The target is an Asn/Gln amidotransferase domain-containing protein from Sterolibacteriaceae, possibly just one domain of it: MAYSIDSKVGELLDNAAPRAVIDNLMPELATNPQIGMARGMSLKMIAGFSGGKITKEMLAAVNDELQKL

The starting binder is an antibody Fv: VH: EVKLVESGEGLVKPGGSLKLSCAASGFISNSLALSWVRQTPEKRLDWVAYIFNLNNVLYYADTVKGRFTISRDNARNTLYLQMSSLKSEDTAMYYCTRIHILKDGGYIDVWGTGTTVTVSS VL: DIVMTQSQKFMSTSVGDRVSVTCKASQNINNNLAWYQQKSGQSPKVVIYSASNRYSGVPDRFTGSGSGTDFTLTISNVQSEDLAEYFCHQSDPARFTFGGGTKLEIK

Predicted structure:
Amino acid sequence: MAYSIDSKVGELLDNAAPRAVIDNLMPELATNPQIGMARGMSLKMIAGFSGGKITKEMLAAVNDELQKL
Amino acid sequence: EVKLVESGEGLVKPGGSLKLSCAASGFISNSLALSWVRQTPEKRLDWVAYIFNLNNVLYYADTVKGRFTISRDNARNTLYLQMSSLKSEDTAMYYCTRIHILKDGGYIDVWGTGTTVTVSS
Amino acid sequence: DIVMTQSQKFMSTSVGDRVSVTCKASQNINNNLAWYQQKSGQSPKVVIYSASNRYSGVPDRFTGSGSGTDFTLTISNVQSEDLAEYFCHQSDPARFTFGGGTKLEIK
């Protein structure tokens, strides 16, 4: 199964390999108390609503690591 | 069923301030995104501001940035819009809204009843 | 910002007719478009989301179509209660923008 920033964040968090990428590069995401309501959003969509807290550079780095899986 | 009711209507002079409130019948802590949208006298709809609950991001339209502040009080189940340095261009009906978020987009699934702000000499 | 254009400000039609309201985006927004109905003295209400999905309770005579930059709201068998202003809204994140509205008059 291919993973990317277009994947639902729930899928990224529920599978060990992409979860490890998220925990390394976006360590606060999985522990956010509101993450359950956002599980259906793509990671790209979350970044779009982040007001710049998730930068283009962070998103690209995450995507590069997800594509190696 | 969520209902949104705004209050705080007013007539203010340019440069004045006003605070709008939005009371919700459902818990706003369960809403991932809330916003204010205004409708000008010419019926144009303008997005004003949103709050994204996941990381408490506040985001503003360029026309109100630095003058308006969106905030929420989960204990009172209320969304606020603090407006300052008001201009005649801010005259509008202000709606509190709930945004239903999809994987890659969203839409406004609940609109409040609206409250009128008039900025006039 | 993504500009949403509704080229017809005002449209007249008759009960029983078919009418189409158009909306054009200044760049590709995929299917991230919603349509809102606003009757006089009321708040807007969503009728279509994701370009073509009918919101719960909306009559099936309302149909949304299009993708990319060109979108259409079609009302078949127009009824007198469809007298309203119709707005499109792009829902790509960060900045929400609305079309200028199309006022539908029923004769």

Binder residues are labelled HC (heavy chain) or LC (light chain) and numbered sequentially along each chain; unlabelled residues belong to the target. The site includes helical residues Q34, M37, A38, I46 and F49, and loop residues D6, K8, N32, M41, S42, S50 and G51. All structures and binding outcomes here are computed, not measured. Each trial is compared with the reference, the best design up to that point.

Q: How does G to K at HC position 106 affect the bound state?

A: It is predicted to be greatly destabilised. HC G106, in CDR-H3, only grazes M45, and the lysine variant yields no reliable pose. A long, charged side chain may not fit here, though no contacts are available to confirm that.

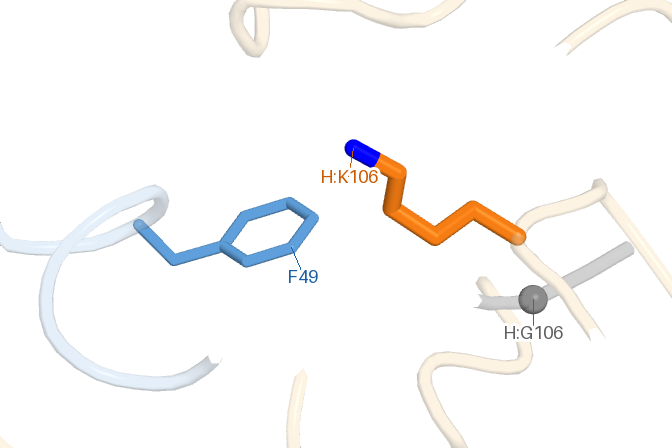
G to K at HC 106 is shown with target F49, with the old side chain gray, the new one orange and target residues blue. Dashes in these pictures mark polar contacts in a single prediction; some don't hold up in repeat predictions, and the text doesn't count them.

Q: Does L to N at HC position 32 compromise binding?

A: Yes, predicted binding is weaker. HC L32, in CDR-H1, rests against M37, A38 and M41, whereas the asparagine variant cannot be placed with confidence. A polar amide is probably a poor partner for this nonpolar patch.

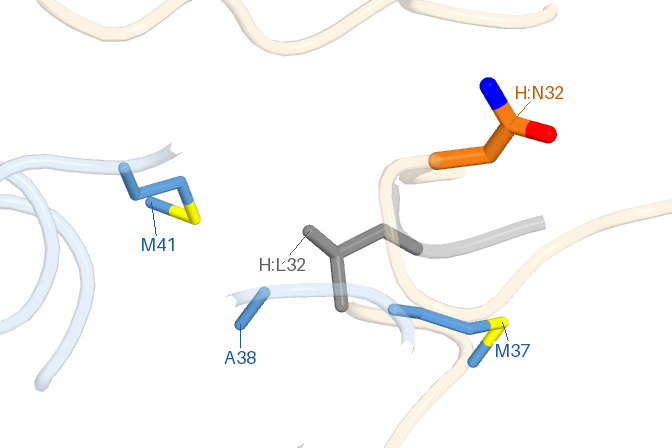
L to N at HC 32, laid onto the reference pose, is shown with target M37, A38 and M41.

Q: Is the interaction likely to be reinforced by Y to L at HC position 50 together with N to F at HC position 55?

A: Yes, it is predicted to be reinforced, and this variant becomes the reference. Both positions are in CDR-H2. HC L50 keeps the tyrosine's contact with F49. HC N55 only brushed N32, S50 and K53, while the phenylalanine lies against L29, I46, S50 and K53 and makes a backbone hydrogen bond to K53. HC Y59 also gains contact with F49 and hydrogen bonds to the backbone of F49 and G51. The added nonpolar burial plausibly helps, but this trial cannot separate the substitutions.

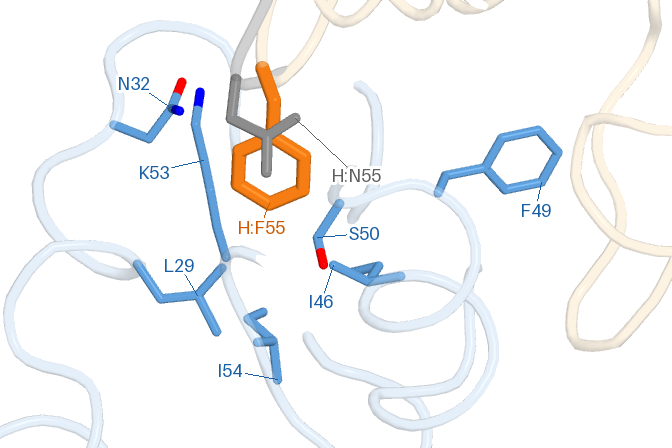
N to F at HC 55 is shown with target L29, N32, I46, F49, S50, K53 and I54.

Q: Is binding worse or better with L to D at HC position 50, V to I at HC 57 and Y to K at HC 59?

A: Worse, the prediction says. HC I57 touches S50 and G51 as the valine did, but neither HC D50 nor HC K59 holds a lasting contact. F49 loses HC L50, HC Y59 and LC A94 as partners, and the tyrosine's hydrogen bonds vanish, although HC L54 gains A38. Replacing the cover around F49 with charges is the likely cost.

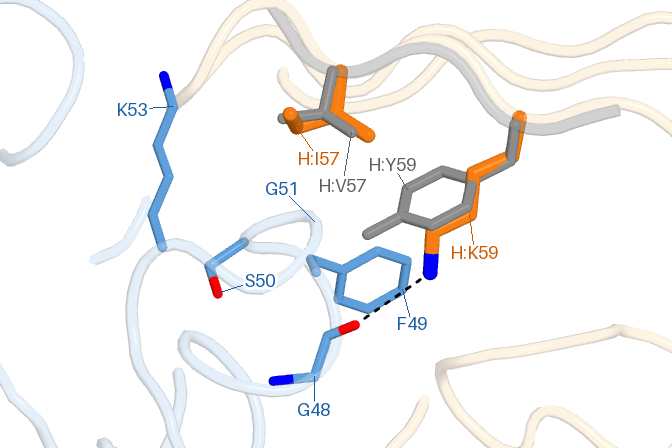
V to I at HC 57 and Y to K at HC 59 are shown with target G48, F49, S50, G51 and K53.

Q: Does the variant with K to L at HC position 103 and P to F at LC position 93 lose affinity?

A: Yes, predicted affinity falls. HC K103, in CDR-H3, hydrogen bonds to the backbone of D6, lies along K8 and uses its own backbone to bond with S42. Leucine merely rests on M41 and S42, and the hydrogen bond from HC D104 to S42 disappears too. In CDR-L3, LC F93 gives up the proline's contacts with G48 and F49. HC I101 gains M45, but either set of losses could outweigh that.

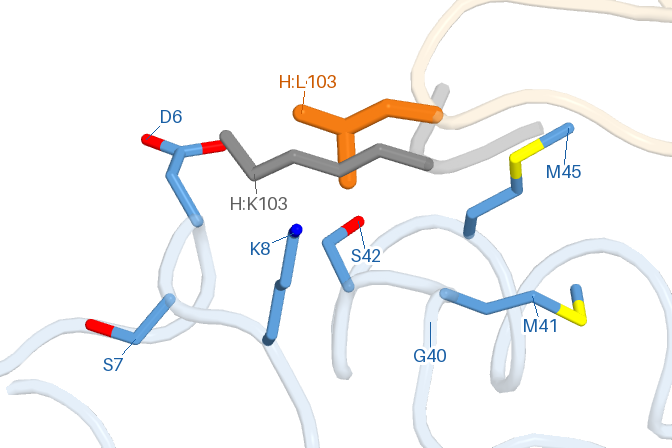
K to L at HC 103 is shown with target D6, S7, K8, G40, M41, S42 and M45.

Q: What does F to Y at HC position 52 do to the bound state?

A: The modelled complex is greatly destabilised. HC F52, in CDR-H2, sits against M41 and F49; tyrosine retains only F49. HC L50 and HC Y59 also lose their hold on F49. The added hydroxyl seems to be poorly accommodated in this nonpolar spot, unsettling its neighbours.

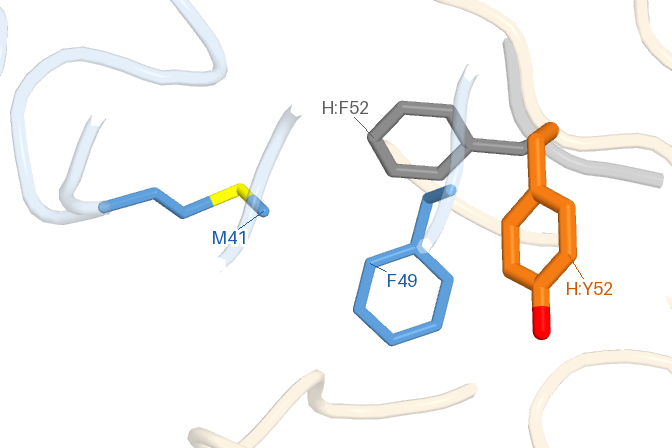
F to Y at HC 52 is shown with target M41 and F49.

Q: Does I to F at HC position 101 compromise binding?

A: No, it is a predicted improvement and becomes the reference. HC I101, in CDR-H3, contacts M41 and F49, and phenylalanine keeps both while reaching M45. LC P93 also gains M45, though LC A94 slips off F49. The larger ring probably fills the space better, and aromatic rings pair well with methionine.

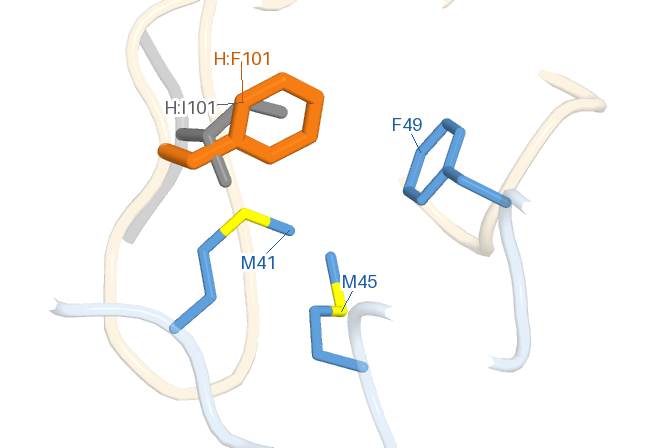
I to F at HC 101 is shown with target M41, M45 and F49.

Q: Is N to A at HC position 53 likely to reinforce the interaction?

A: No, the prediction leaves it about as it is. HC N53 hydrogen bonded to Q34 in the starting design but only skims it in the reference. Alanine skims Q34 and M37, and HC L54 gains I46. The amide appears dispensable.

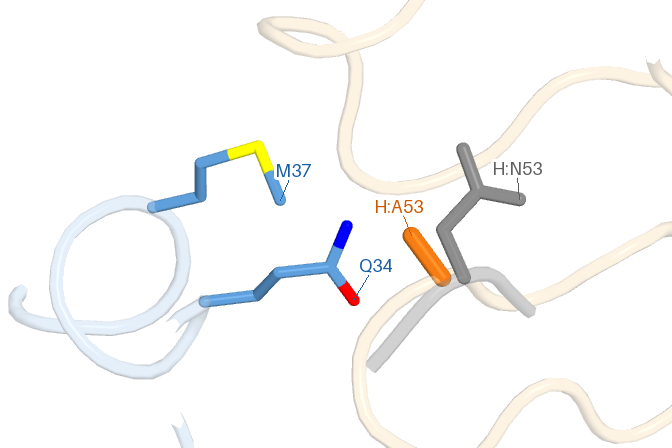
N to A at HC 53 is shown with target Q34 and M37.

Q: Is binding worse or better with N to A at HC position 53 plus F to W at LC position 96?

A: Neither; predicted binding is essentially unchanged. HC A53 again lies lightly against Q34 and M37. In CDR-L3, tryptophan meets F49 as the phenylalanine did, while LC P93 loses G48 and F49. The bigger ring seems tolerated without adding anything.

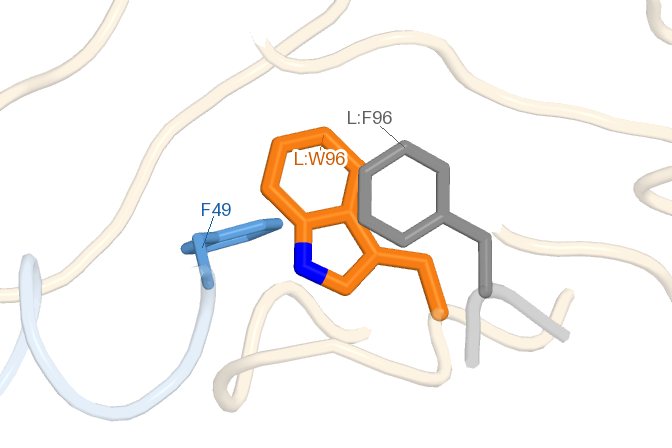
F to W at LC 96 is shown with target F49.

Q: Does the variant with N to S at HC position 30 and A to G at LC position 94 lose affinity?

A: No, predicted affinity is preserved. Before and after, HC 30 only grazes M37 and LC 94 only grazes F49. Trimming such peripheral side chains probably removes little of value.

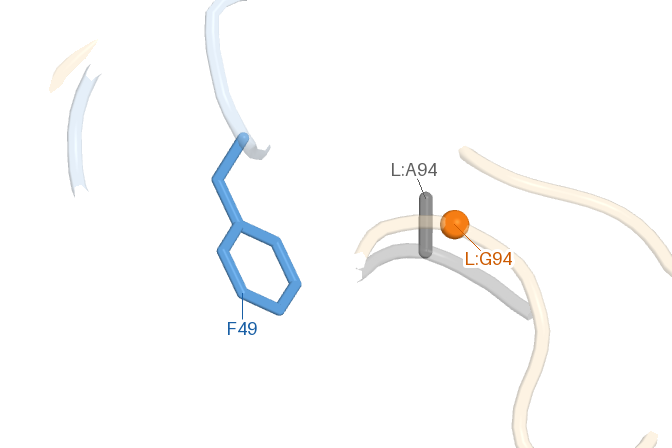
A to G at LC 94 is shown with target F49.

Q: How would you characterise the impact of D to L at LC position 92 on the bound state?

A: It is essentially unaltered in the model. Neither residue at this CDR-L3 position makes lasting contact with the target, although nearby LC A94 regains F49. Extra hydrophobicity presumably offers little where it has no partner.

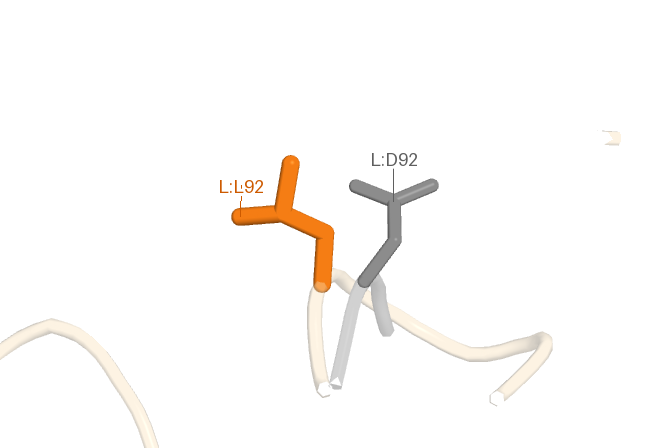
D to L at LC 92 is shown, with no target residue close enough to draw.

Q: Do S to E at HC position 29 and N to D at HC position 30 compromise binding?

A: No, the variant is predicted to match the reference. These CDR-H1 positions keep their faint contacts, HC 29 with Q34 and M37 and HC 30 with M37. The new charges can probably stay in water at the rim.

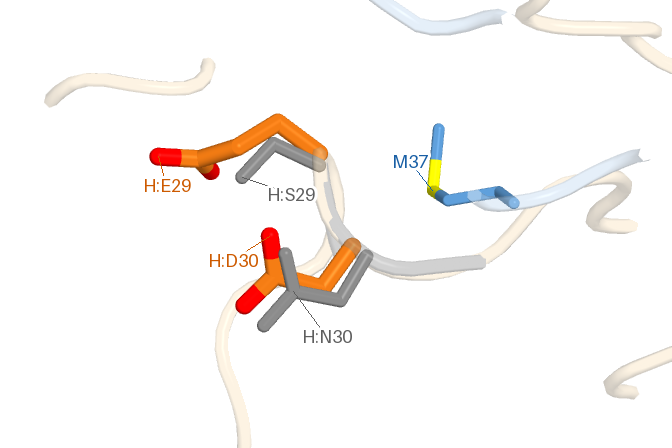
S to E at HC 29 and N to D at HC 30 are shown with target M37.

Q: Is the interaction likely to be reinforced by F to K at HC position 52?

A: No, it is predicted to be severely undermined. The ring that met M41 and F49 is gone, and no dependable pose emerges. As with tyrosine, the likely problem is a polar group in a nonpolar space, this time with a charge and no ring.

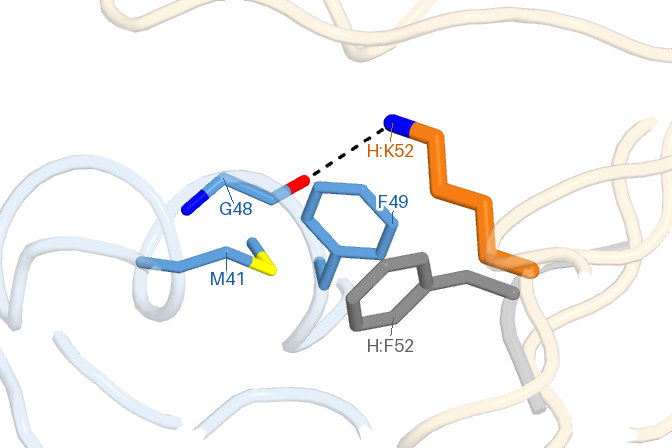
F to K at HC 52 is shown with target M41, G48 and F49.

Q: Is binding worse or better with F to W at LC position 96 alone?

A: Neither, by prediction. Tryptophan touches F49 more lightly than phenylalanine did, HC F55 loses L29, and LC P93 loses G48. These contacts appear to matter little to the whole.

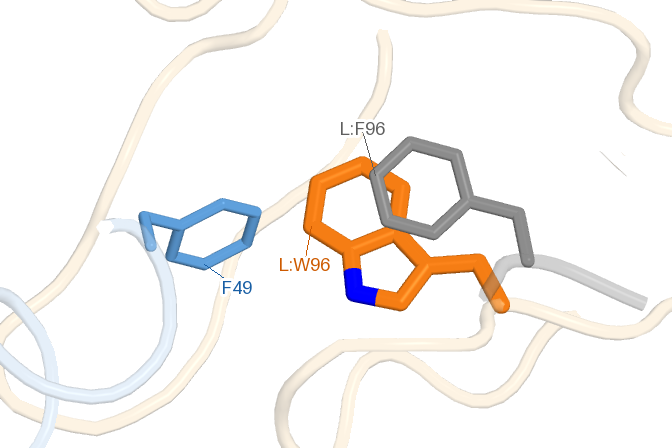
F to W at LC 96 is shown with target F49.

Q: Does the variant with F to M at HC position 52, V to D at HC 57 and D to L at HC 104 lose affinity?

A: Yes, the predicted loss is large. HC M52 still contacts M41 and F49, but without a ring. HC D57 trades the valine's contacts with S50 and G51 for a salt bridge to K53. HC L104 removes a negative charge near D6, but also the hydrogen bond to S42. Elsewhere, HC L54 gains I46, HC F55 loses L29 and LC P93 loses M45. No single substitution can be blamed, and the salt bridge does not rescue the combination.

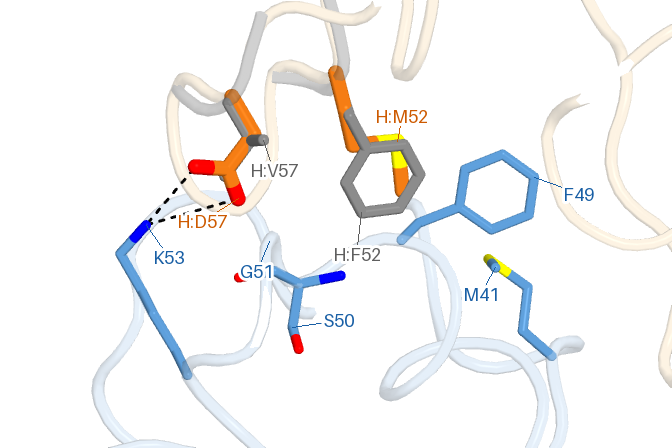
V to D at HC 57 and F to M at HC 52 are shown with target M41, F49, S50, G51 and K53.

Q: How do S to I at HC position 31, N to A at HC 53 and G to A at HC 106 affect the bound state?

A: It is predicted to be stabilised, and this variant becomes the reference. All these positions remain in light contact: HC I31 with M37, HC A53 with Q34 and now M37, and HC A106 with M45. HC L54 gains I46 and LC P93 loses M45. The contacts do not explain the gain. Since HC A53 alone was neutral, the other substitutions or the combination probably matter.

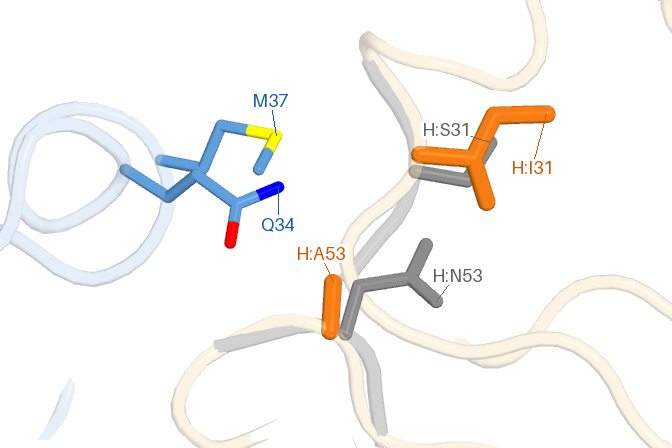
N to A at HC 53 and S to I at HC 31 are shown with target Q34 and M37.

Q: Does L to Y at HC position 50 compromise binding?

A: No, predicted binding matches the reference, so leucine stays. The restored tyrosine touches F49 and hydrogen bonds to its backbone, taking over both roles from HC Y59. HC V57 loses G51, while HC F55 gains E28. This even exchange suggests that HC F55 drove the earlier gain it shared with HC L50.

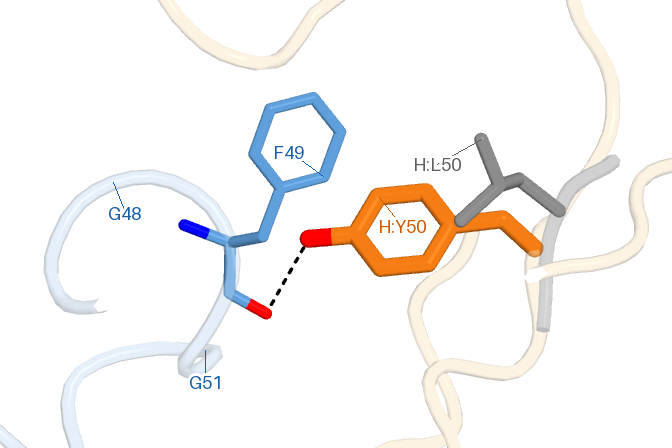
L to Y at HC 50 is shown with target G48, F49 and G51.

The best design overall carries HC I31, L50, A53, F55, F101 and A106 with the original LC. It has a confidently modelled interface and is predicted to bind far better than the start: VH: EVKLVESGEGLVKPGGSLKLSCAASGFISNILALSWVRQTPEKRLDWVALIFALFNVLYYADTVKGRFTISRDNARNTLYLQMSSLKSEDTAMYYCTRIHFLKDGAYIDVWGTGTTVTVSS VL: DIVMTQSQKFMSTSVGDRVSVTCKASQNINNNLAWYQQKSGQSPKVVIYSASNRYSGVPDRFTGSGSGTDFTLTISNVQSEDLAEYFCHQSDPARFTFGGGTKLEIK

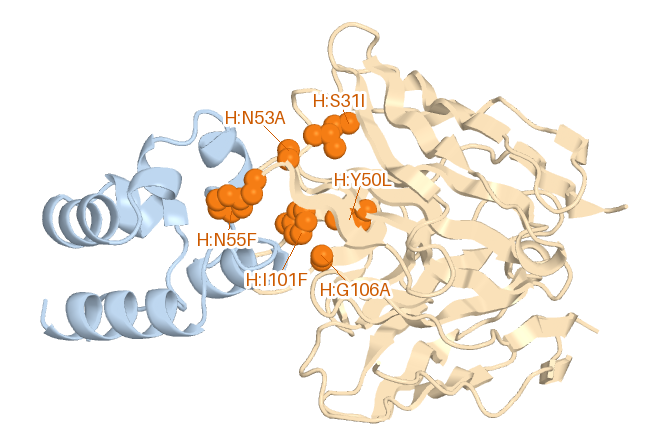
The whole final complex is shown with the target pale blue, the binder pale orange and side chains that differ from the start as orange spheres.

The predictions favor nonpolar cover over target M41, M45 and F49, with phenylalanine at HC 52 and HC 101, leucine or tyrosine at HC 50, and LC P93 alongside. HC L32 covers M37 and A38, HC L54 meets N32, Q34, I35 and I46, and an aromatic ring at HC 55 reaches I46, S50, K53 and I54. Around these, the favored designs keep HC V57 against S50 and G51, HC Y59 bonding to the backbone of F49 and G51, and HC K103 and HC D104 bonding to the D6 and S42 region, though these were changed only in combinations.

The predictions disfavor polar or charged groups on the nonpolar patch, even one hydroxyl at HC 52, and they favor a small residue over lysine at HC 106. HC 29, 30 and 53 and LC 92, 94 and 96 tolerate the substitutions tried, with no clear predicted gain.